The target is bacterial 5-hydroxyisourate hydrolase.

Target sequence: MSGLTTHILDQASGKPAAGVGVRVSRRDGEQTQWLAELRTDADGRARLVAGEDLAVGGYRLEFAIGDHFKASGLPVSDPPFLDVVVIDFAVSNLDQHWHVPLLVSPYGYSTYRGS

Starting minibinder sequence: SEREREVARLQEEFFRALPRISPRRLRELAAEVERRAAGYGVDLAPGPAEETAGSLIFYLKFIQTDFIYRVAKQGKDPVRVQRQLVRAAERLAQ

Predicted starting complex, target first:
């Protein structure tokens, strides 16, 4: 297994969203445990949790999308409509790769679970 | 640039066609994009765990965006490739 990964594409530019801050947390009921904060690489990719560290249970990803679009030079509102995009999900098994891609614009986002 | 604007226009045409395509044909379109990307040596994101019309539409938007970006990054012709994808999508929407 290859752990937990993401890939962020900027729909407005058609390019990878490089340098985006991503916070990763474990969820346990209503509590969260912060695990890491990292940034996407030049291709908009990040390895969020290594395979040996991945556990069954809840996770939270926080993507600093507002900062990305402010830096892009696009005219965005102040404050931006999308600031931090939060995705809460659960890892139900450890016998596969877990990929959570994000396609973003200043006013919307989409994700899906890749296989 | 002129190229970038044309790619953006064609991307909108591609996206606009997707809701008109049946789920079975969306899968066919995804396979077409994957096959073309393989011909360029481009590794695309893995497909959705469950294939519904919604998940396939999102997947297609994502991989099309990444593929065209990668074609341009290789110094190849992203406009020509994007036109091919639009034609494939329109064919499957009929």

All structures and binding outcomes here are computed predictions, not measurements.

Binder Arg70, in helix 3, sits near the like-charged target Arg45. What does R70V do to predicted affinity?

Result: It leaves it about the same, and the starting design remains the running best. Valine makes no lasting target contact, and the repulsion it removes seems to matter little.

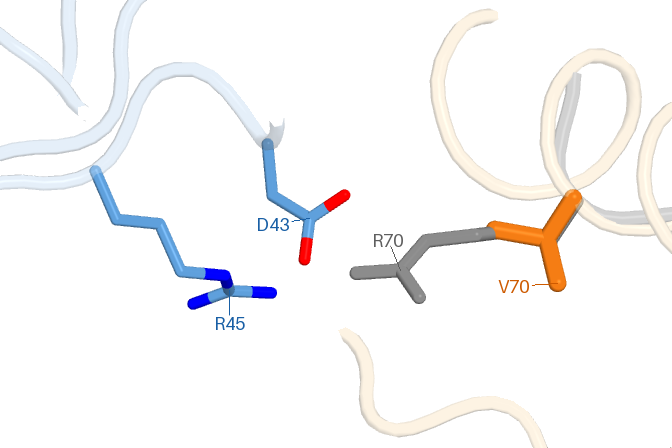
R70V beside target Asp43 and Arg45, with the old side chain gray, the new one orange and target residues blue. Here and below, any dashes link polar atoms that lie close in one sampled model; the description keeps to bonds found in a majority of the models.

Binder Tyr69, also in helix 3, rests against target Lys15 and Pro16. Would Y69E give a better binder?

Result: No, a worse one is predicted, and the mutation is dropped. The candidate cannot be placed reliably on the target, perhaps because glutamate lacks the ring's broad packing surface.

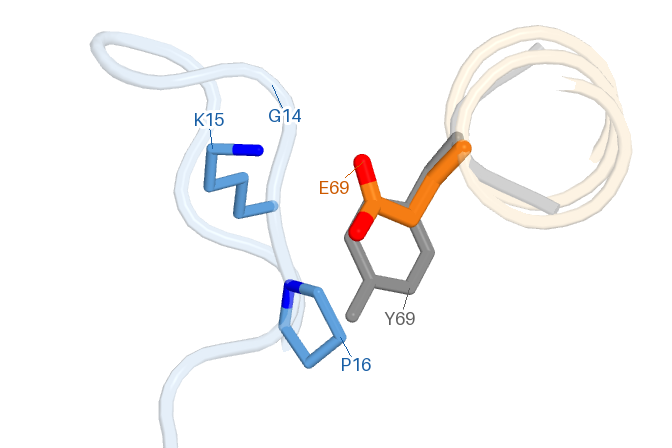
Y69E with target Gly14, Lys15 and Pro16.

Binder Tyr59 leans from helix 3 onto target Tyr112. Does Y59D improve affinity?

Result: No, predicted affinity is about steady, so Tyr59 stays. Aspartate loses the Tyr112 contact and some binder loop contacts lapse, but gains elsewhere, including a salt bridge from binder Glu4 to target Lys15, may compensate.

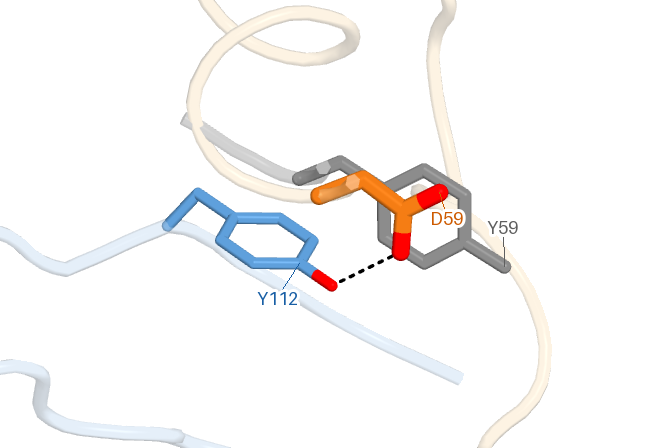
Y59D beside target Tyr112.

Pro48, in the binder's loop, shares target Tyr112 with binder Tyr59. What do P48V and Y59M together do to affinity?

Result: They reduce predicted affinity and are set aside. The modelled complex is too uncertain to explain why, and neither mutation can be blamed alone.

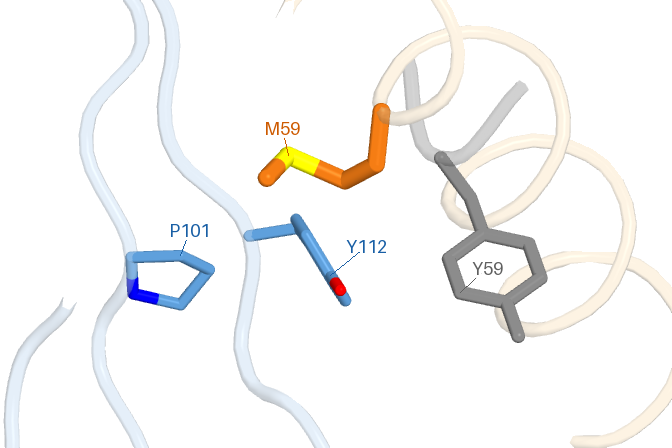
Y59M, overlaid on the earlier design's pose, with target Pro101 and Tyr112.

Binder loop residue Pro46 touches target His99, Gly114 and Ser115, and its backbone hydrogen-bonds to Tyr112. In helix 3, binder Thr65 meets target Leu9 and Gly14. Would P46N with T65N make a better binder?

Result: No, the pair is predicted to be worse and is not kept. No dependable binding arrangement emerges. Polar asparagine may be a poor packing substitute at either site.

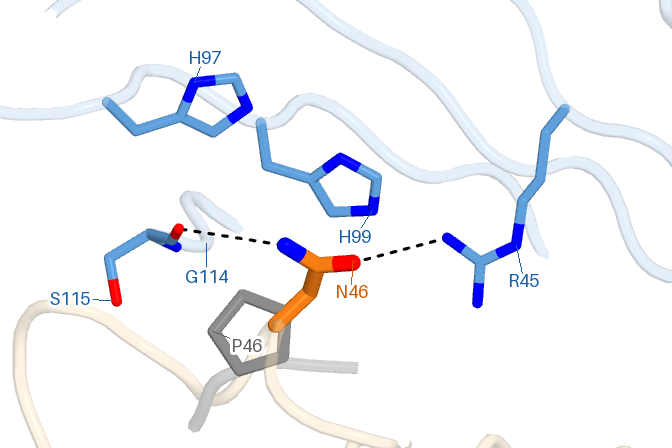
P46N among target His97, His99, Gly114 and Ser115.

Binder Asp66, in helix 3, lies against target Leu9. Does D66W improve affinity?

Result: Yes, predicted affinity improves greatly, and this candidate becomes the running best. Tryptophan spreads across target His7, Leu9 and Asp43, and binder Arg70 no longer sits close to target Arg45. A broad ring probably suits this partly nonpolar patch better than a carboxylate, which is costly to bury.

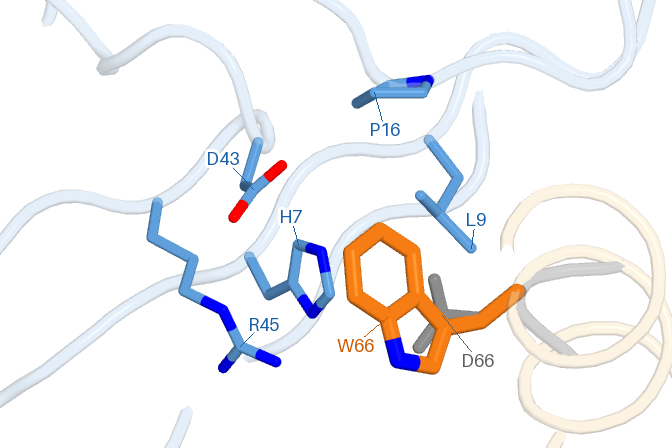
D66W with target His7, Leu9, Asp43 and Arg45.

In helix 3 of the Trp66 design, Lys61 contacts target Leu103, while binder Tyr69 covers target Lys15 and Pro16. What do K61R and Y69W do to affinity?

Result: They lower it in the prediction, so neither is carried forward. Arginine trades the Leu103 packing for a hydrogen bond to target Gln11, while tryptophan keeps tyrosine's partners. That trade may be unfavorable, though the two mutations' effects cannot be separated.

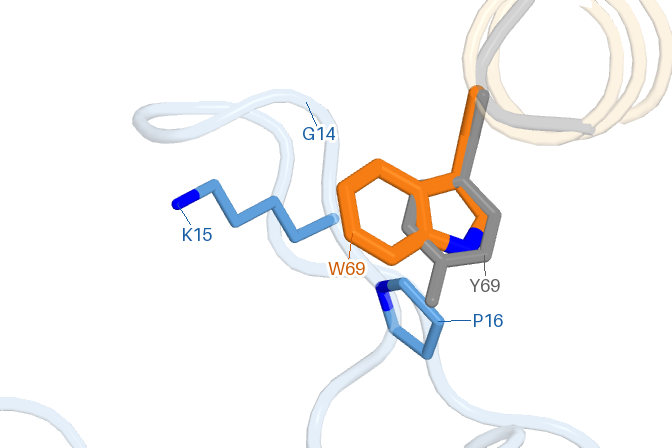
Y69W with target Gly14, Lys15 and Pro16.

Binder Phe58, in helix 3, touches target Ser110 in the running best. Would ordering F58W give a better binder?

Result: No, a worse binder is expected, and the running best stands. Tryptophan hydrogen-bonds to Ser110 and also reaches target Pro101, Thr111 and Tyr112. However, binder Pro46, Tyr59 and Phe62 each lose some packing, suggesting that its bulk unsettles the surrounding fit.

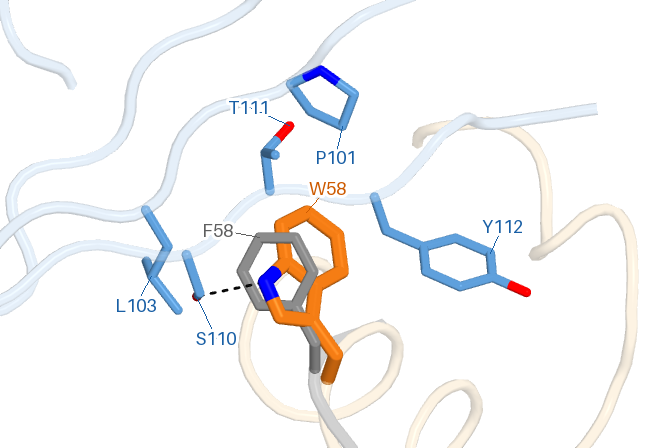
F58W among target Pro101, Ser110, Thr111 and Tyr112.

Does F58P, replacing the same phenylalanine against target Ser110, improve affinity?

Result: Yes, computed affinity rises sharply, and Pro58 joins Trp66 in the running best. Proline rests on target Tyr112, while binder Phe15, Phe62 and Thr65 all gain contact with target Leu103. Although proline often disrupts helices, its compact ring may here let the binder settle closer.

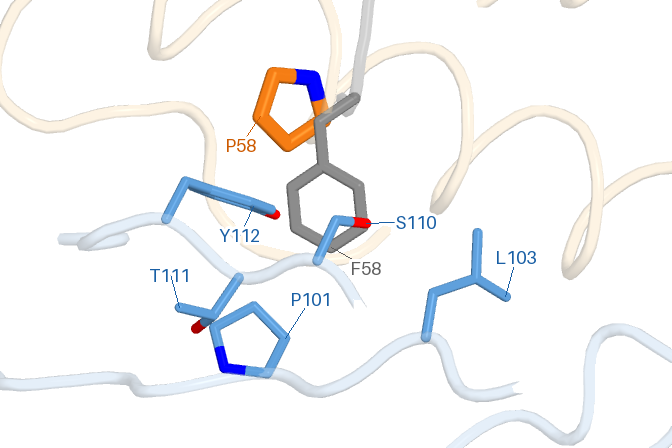
F58P among target Leu103, Ser110 and Tyr112.

Binder Lys61 now only grazes target Leu103. What does K61L do to affinity?

Result: It reduces modelled affinity, so Lys61 stays. Leucine packs against Leu103, but binder Phe15 loses its own contact there, so the two may compete for that surface.

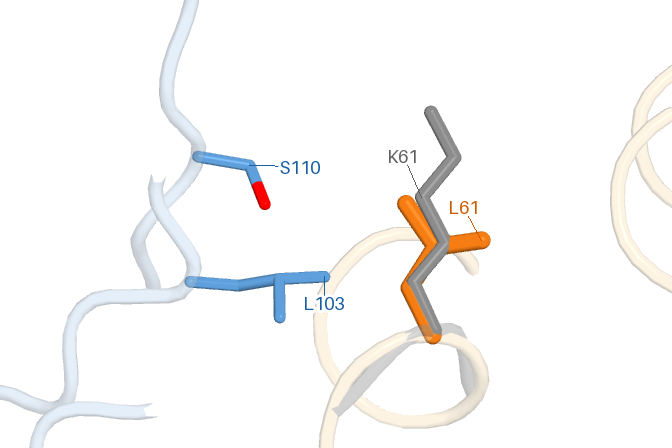
K61L near target Leu103 and Ser110.

Binder Thr65 now fits against target Leu9, Gly14 and Leu103. Would T65L give a better binder?

Result: No, it is predicted to bind worse, and threonine is retained. Leucine keeps Leu9 and Gly14 but exchanges Leu103 for target Gln11, and binder Phe15 also loses Leu103. The site seems to favor a smaller side chain.

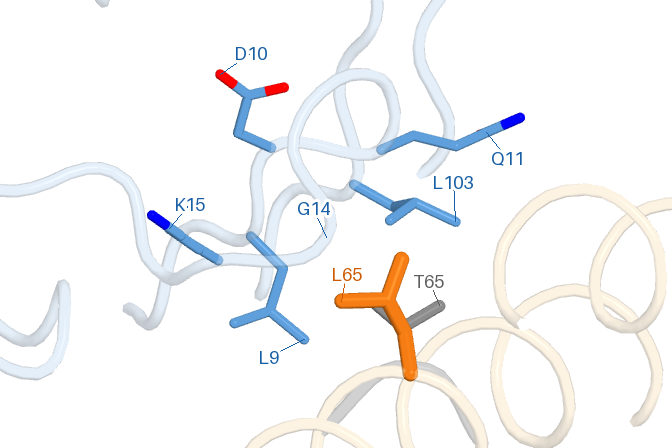
T65L with target Leu9, Gln11, Gly14 and Leu103.

Binder Phe62, in helix 3, nestles among target His7, Leu9, Pro101, Leu102 and Leu103, and binder Tyr59 meets target Tyr112. Do Y59I and F62W improve affinity?

Result: No, predicted affinity drops steeply, and both are discarded. Isoleucine finds no stable partner, tryptophan loses Leu102, and the binder's loop sheds contacts with target Tyr112, Arg113 and Ser115. The larger ring may shift the binder, but either mutation could contribute.

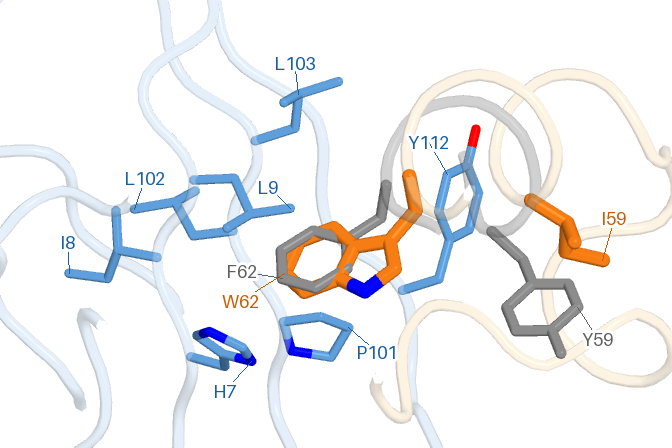
F62W and Y59I with target His7, Leu9, Pro101 and Tyr112.

Binder Phe62 fills that same pocket, and binder Trp66 covers target His7, Leu9 and Asp43. What do F62Y and W66K do to affinity?

Result: They greatly reduce predicted affinity, leaving the running best unchanged. Tyrosine hydrogen-bonds to His7 but loses target Leu103. Lysine gives up tryptophan's packing and brings positive charge near target Arg45. Both changes plausibly cost something.

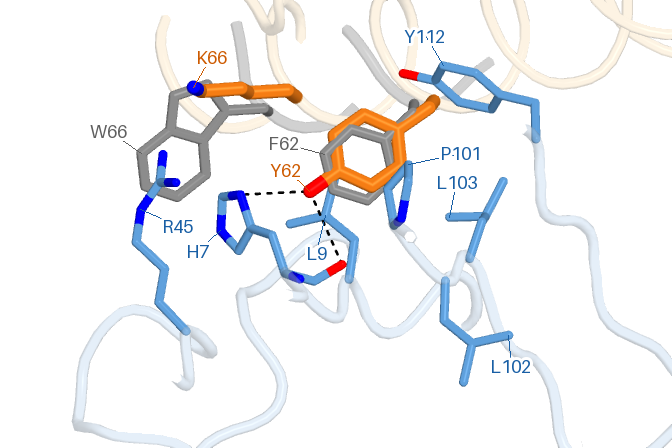
F62Y and W66K with target His7, Leu9, Arg45 and Leu103.

Would F62Q alone, replacing the ring that spans target His7, Leu9 and Pro101 through Leu103, give a better binder?

Result: No, the prediction is a weaker binder, so Phe62 stays. Glutamine hydrogen-bonds to the His7 backbone and touches target Leu9, Pro101 and Tyr112, but loses Leu102 and Leu103. The polar bond apparently cannot repay the lost nonpolar packing.

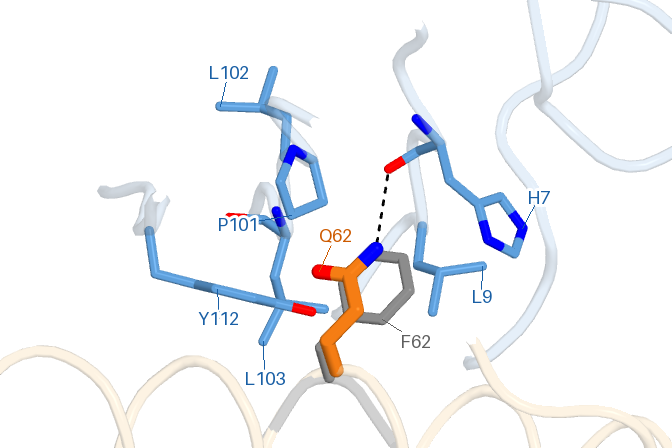
F62Q among target His7, Leu9, Pro101 and Tyr112.

Does F62K, replacing the same pocket-filling phenylalanine, improve affinity?

Result: No, computed affinity falls a long way, and the mutation is dropped. The candidate's placement is unreliable, but burying a charge among the target's leucines would probably be costly.

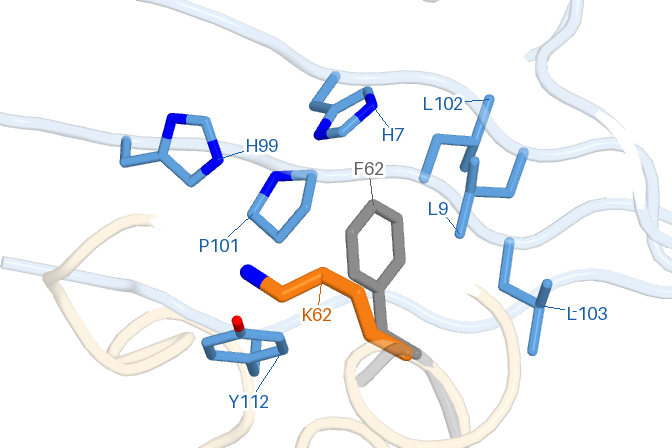
F62K, overlaid on the earlier design's pose, with target His7, Leu9 and Leu103.

Binder Ile21 lies in a loop with no consistent target contact. What does I21M do to affinity?

Result: It leaves predicted affinity essentially alone, and Ile21 stays. Methionine does not engage the target either, which likely explains the indifference.

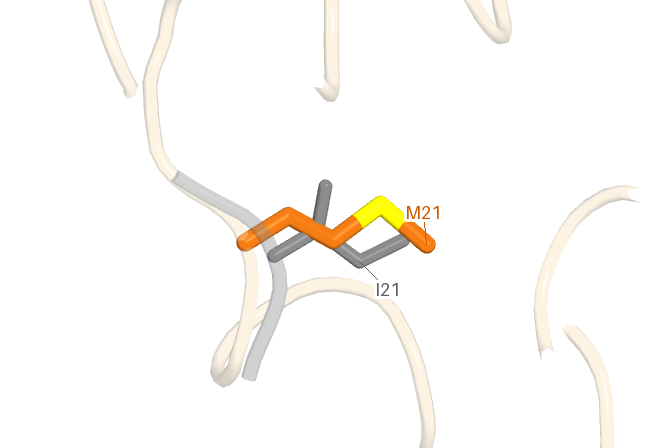
I21M, with no target residue near enough to draw.

Binder Trp66 lies over target His7, Leu9 and Asp43, and binder Tyr69 over target Lys15 and Pro16. Would W66H with Y69D make a better binder?

Result: No, a far worse one is predicted, and neither is kept. Histidine reaches only His7, and aspartate merely brushes target Gly14, Lys15 and Pro16. Reduced packing at both sites is the likely cause, in unknown shares.

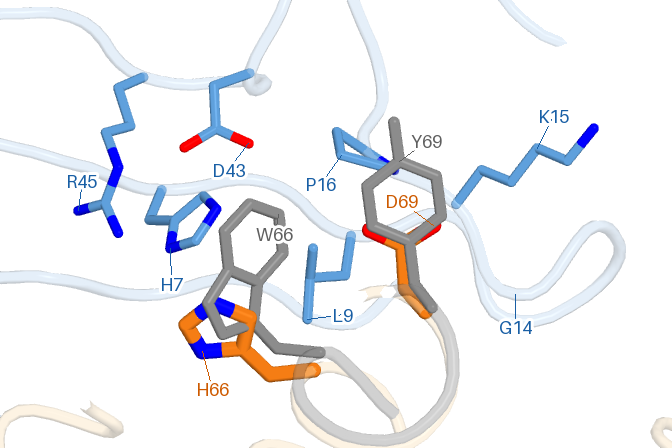
W66H and Y69D with target His7, Leu9, Lys15 and Pro16.

The binder's Gln11, in helix 1, only skims the target's own Gln11, while binder Pro46 meets target His99, Gly114 and Ser115 and hydrogen-bonds to Tyr112 through its backbone. Do Q11R and P46Y improve affinity?

Result: Yes, predicted affinity improves, and both enter the running best. Arginine hydrogen-bonds to the backbone of target Gln11 and Ala12. Tyrosine gains target His97 and loses Gly114, keeping the other contacts, and binder Glu4 forms a salt bridge with target Lys15. Longer reach may help at either position, but neither mutation is tested alone.

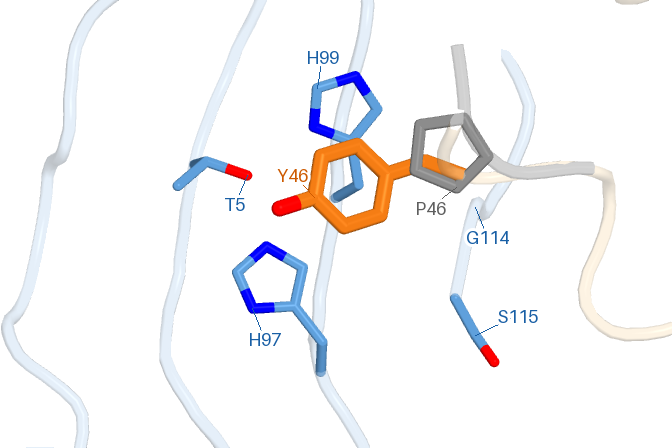
P46Y among target His97, His99 and Ser115.

The best design overall carries Q11R, P46Y, F58P and D66W. It is predicted to bind far better than the start, with a confidently modelled interface.

Final sequence: SEREREVARLREEFFRALPRISPRRLRELAAEVERRAAGYGVDLAYGPAEETAGSLIPYLKFIQTWFIYRVAKQGKDPVRVQRQLVRAAERLAQ

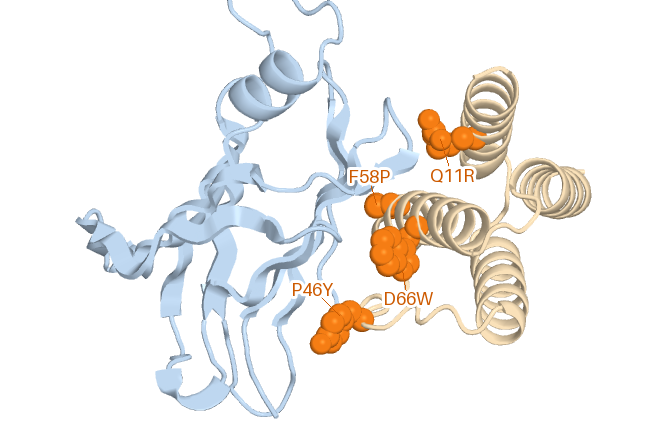
The final complex, with the target pale blue, the binder pale orange and side chains that differ from the start as orange spheres.

Against this target, the predictions favor a helix 3 that presents closely fitted rings to the patch around target His7, Leu9 and Pro101 through Leu103. That means phenylalanine at binder position 62, tryptophan at 66 and compact proline at 58. Binder Thr65 and Lys61 appear to leave room for binder Phe15 on target Leu103, and Tyr69 extends the binder's coverage to target Lys15 and Pro16.

Around that core, they favor a loop at binder positions 46 to 49 whose backbone hydrogen-bonds to target Tyr112, Arg113 and Ser115, with binder Tyr46 and Arg11 supported as a pair. They argue against polar or charged replacements at binder position 62, acidic side chains at 69, tryptophan at 58 and leucine at 61 or 65. A new contact is seldom worth having when it displaces packing already in place.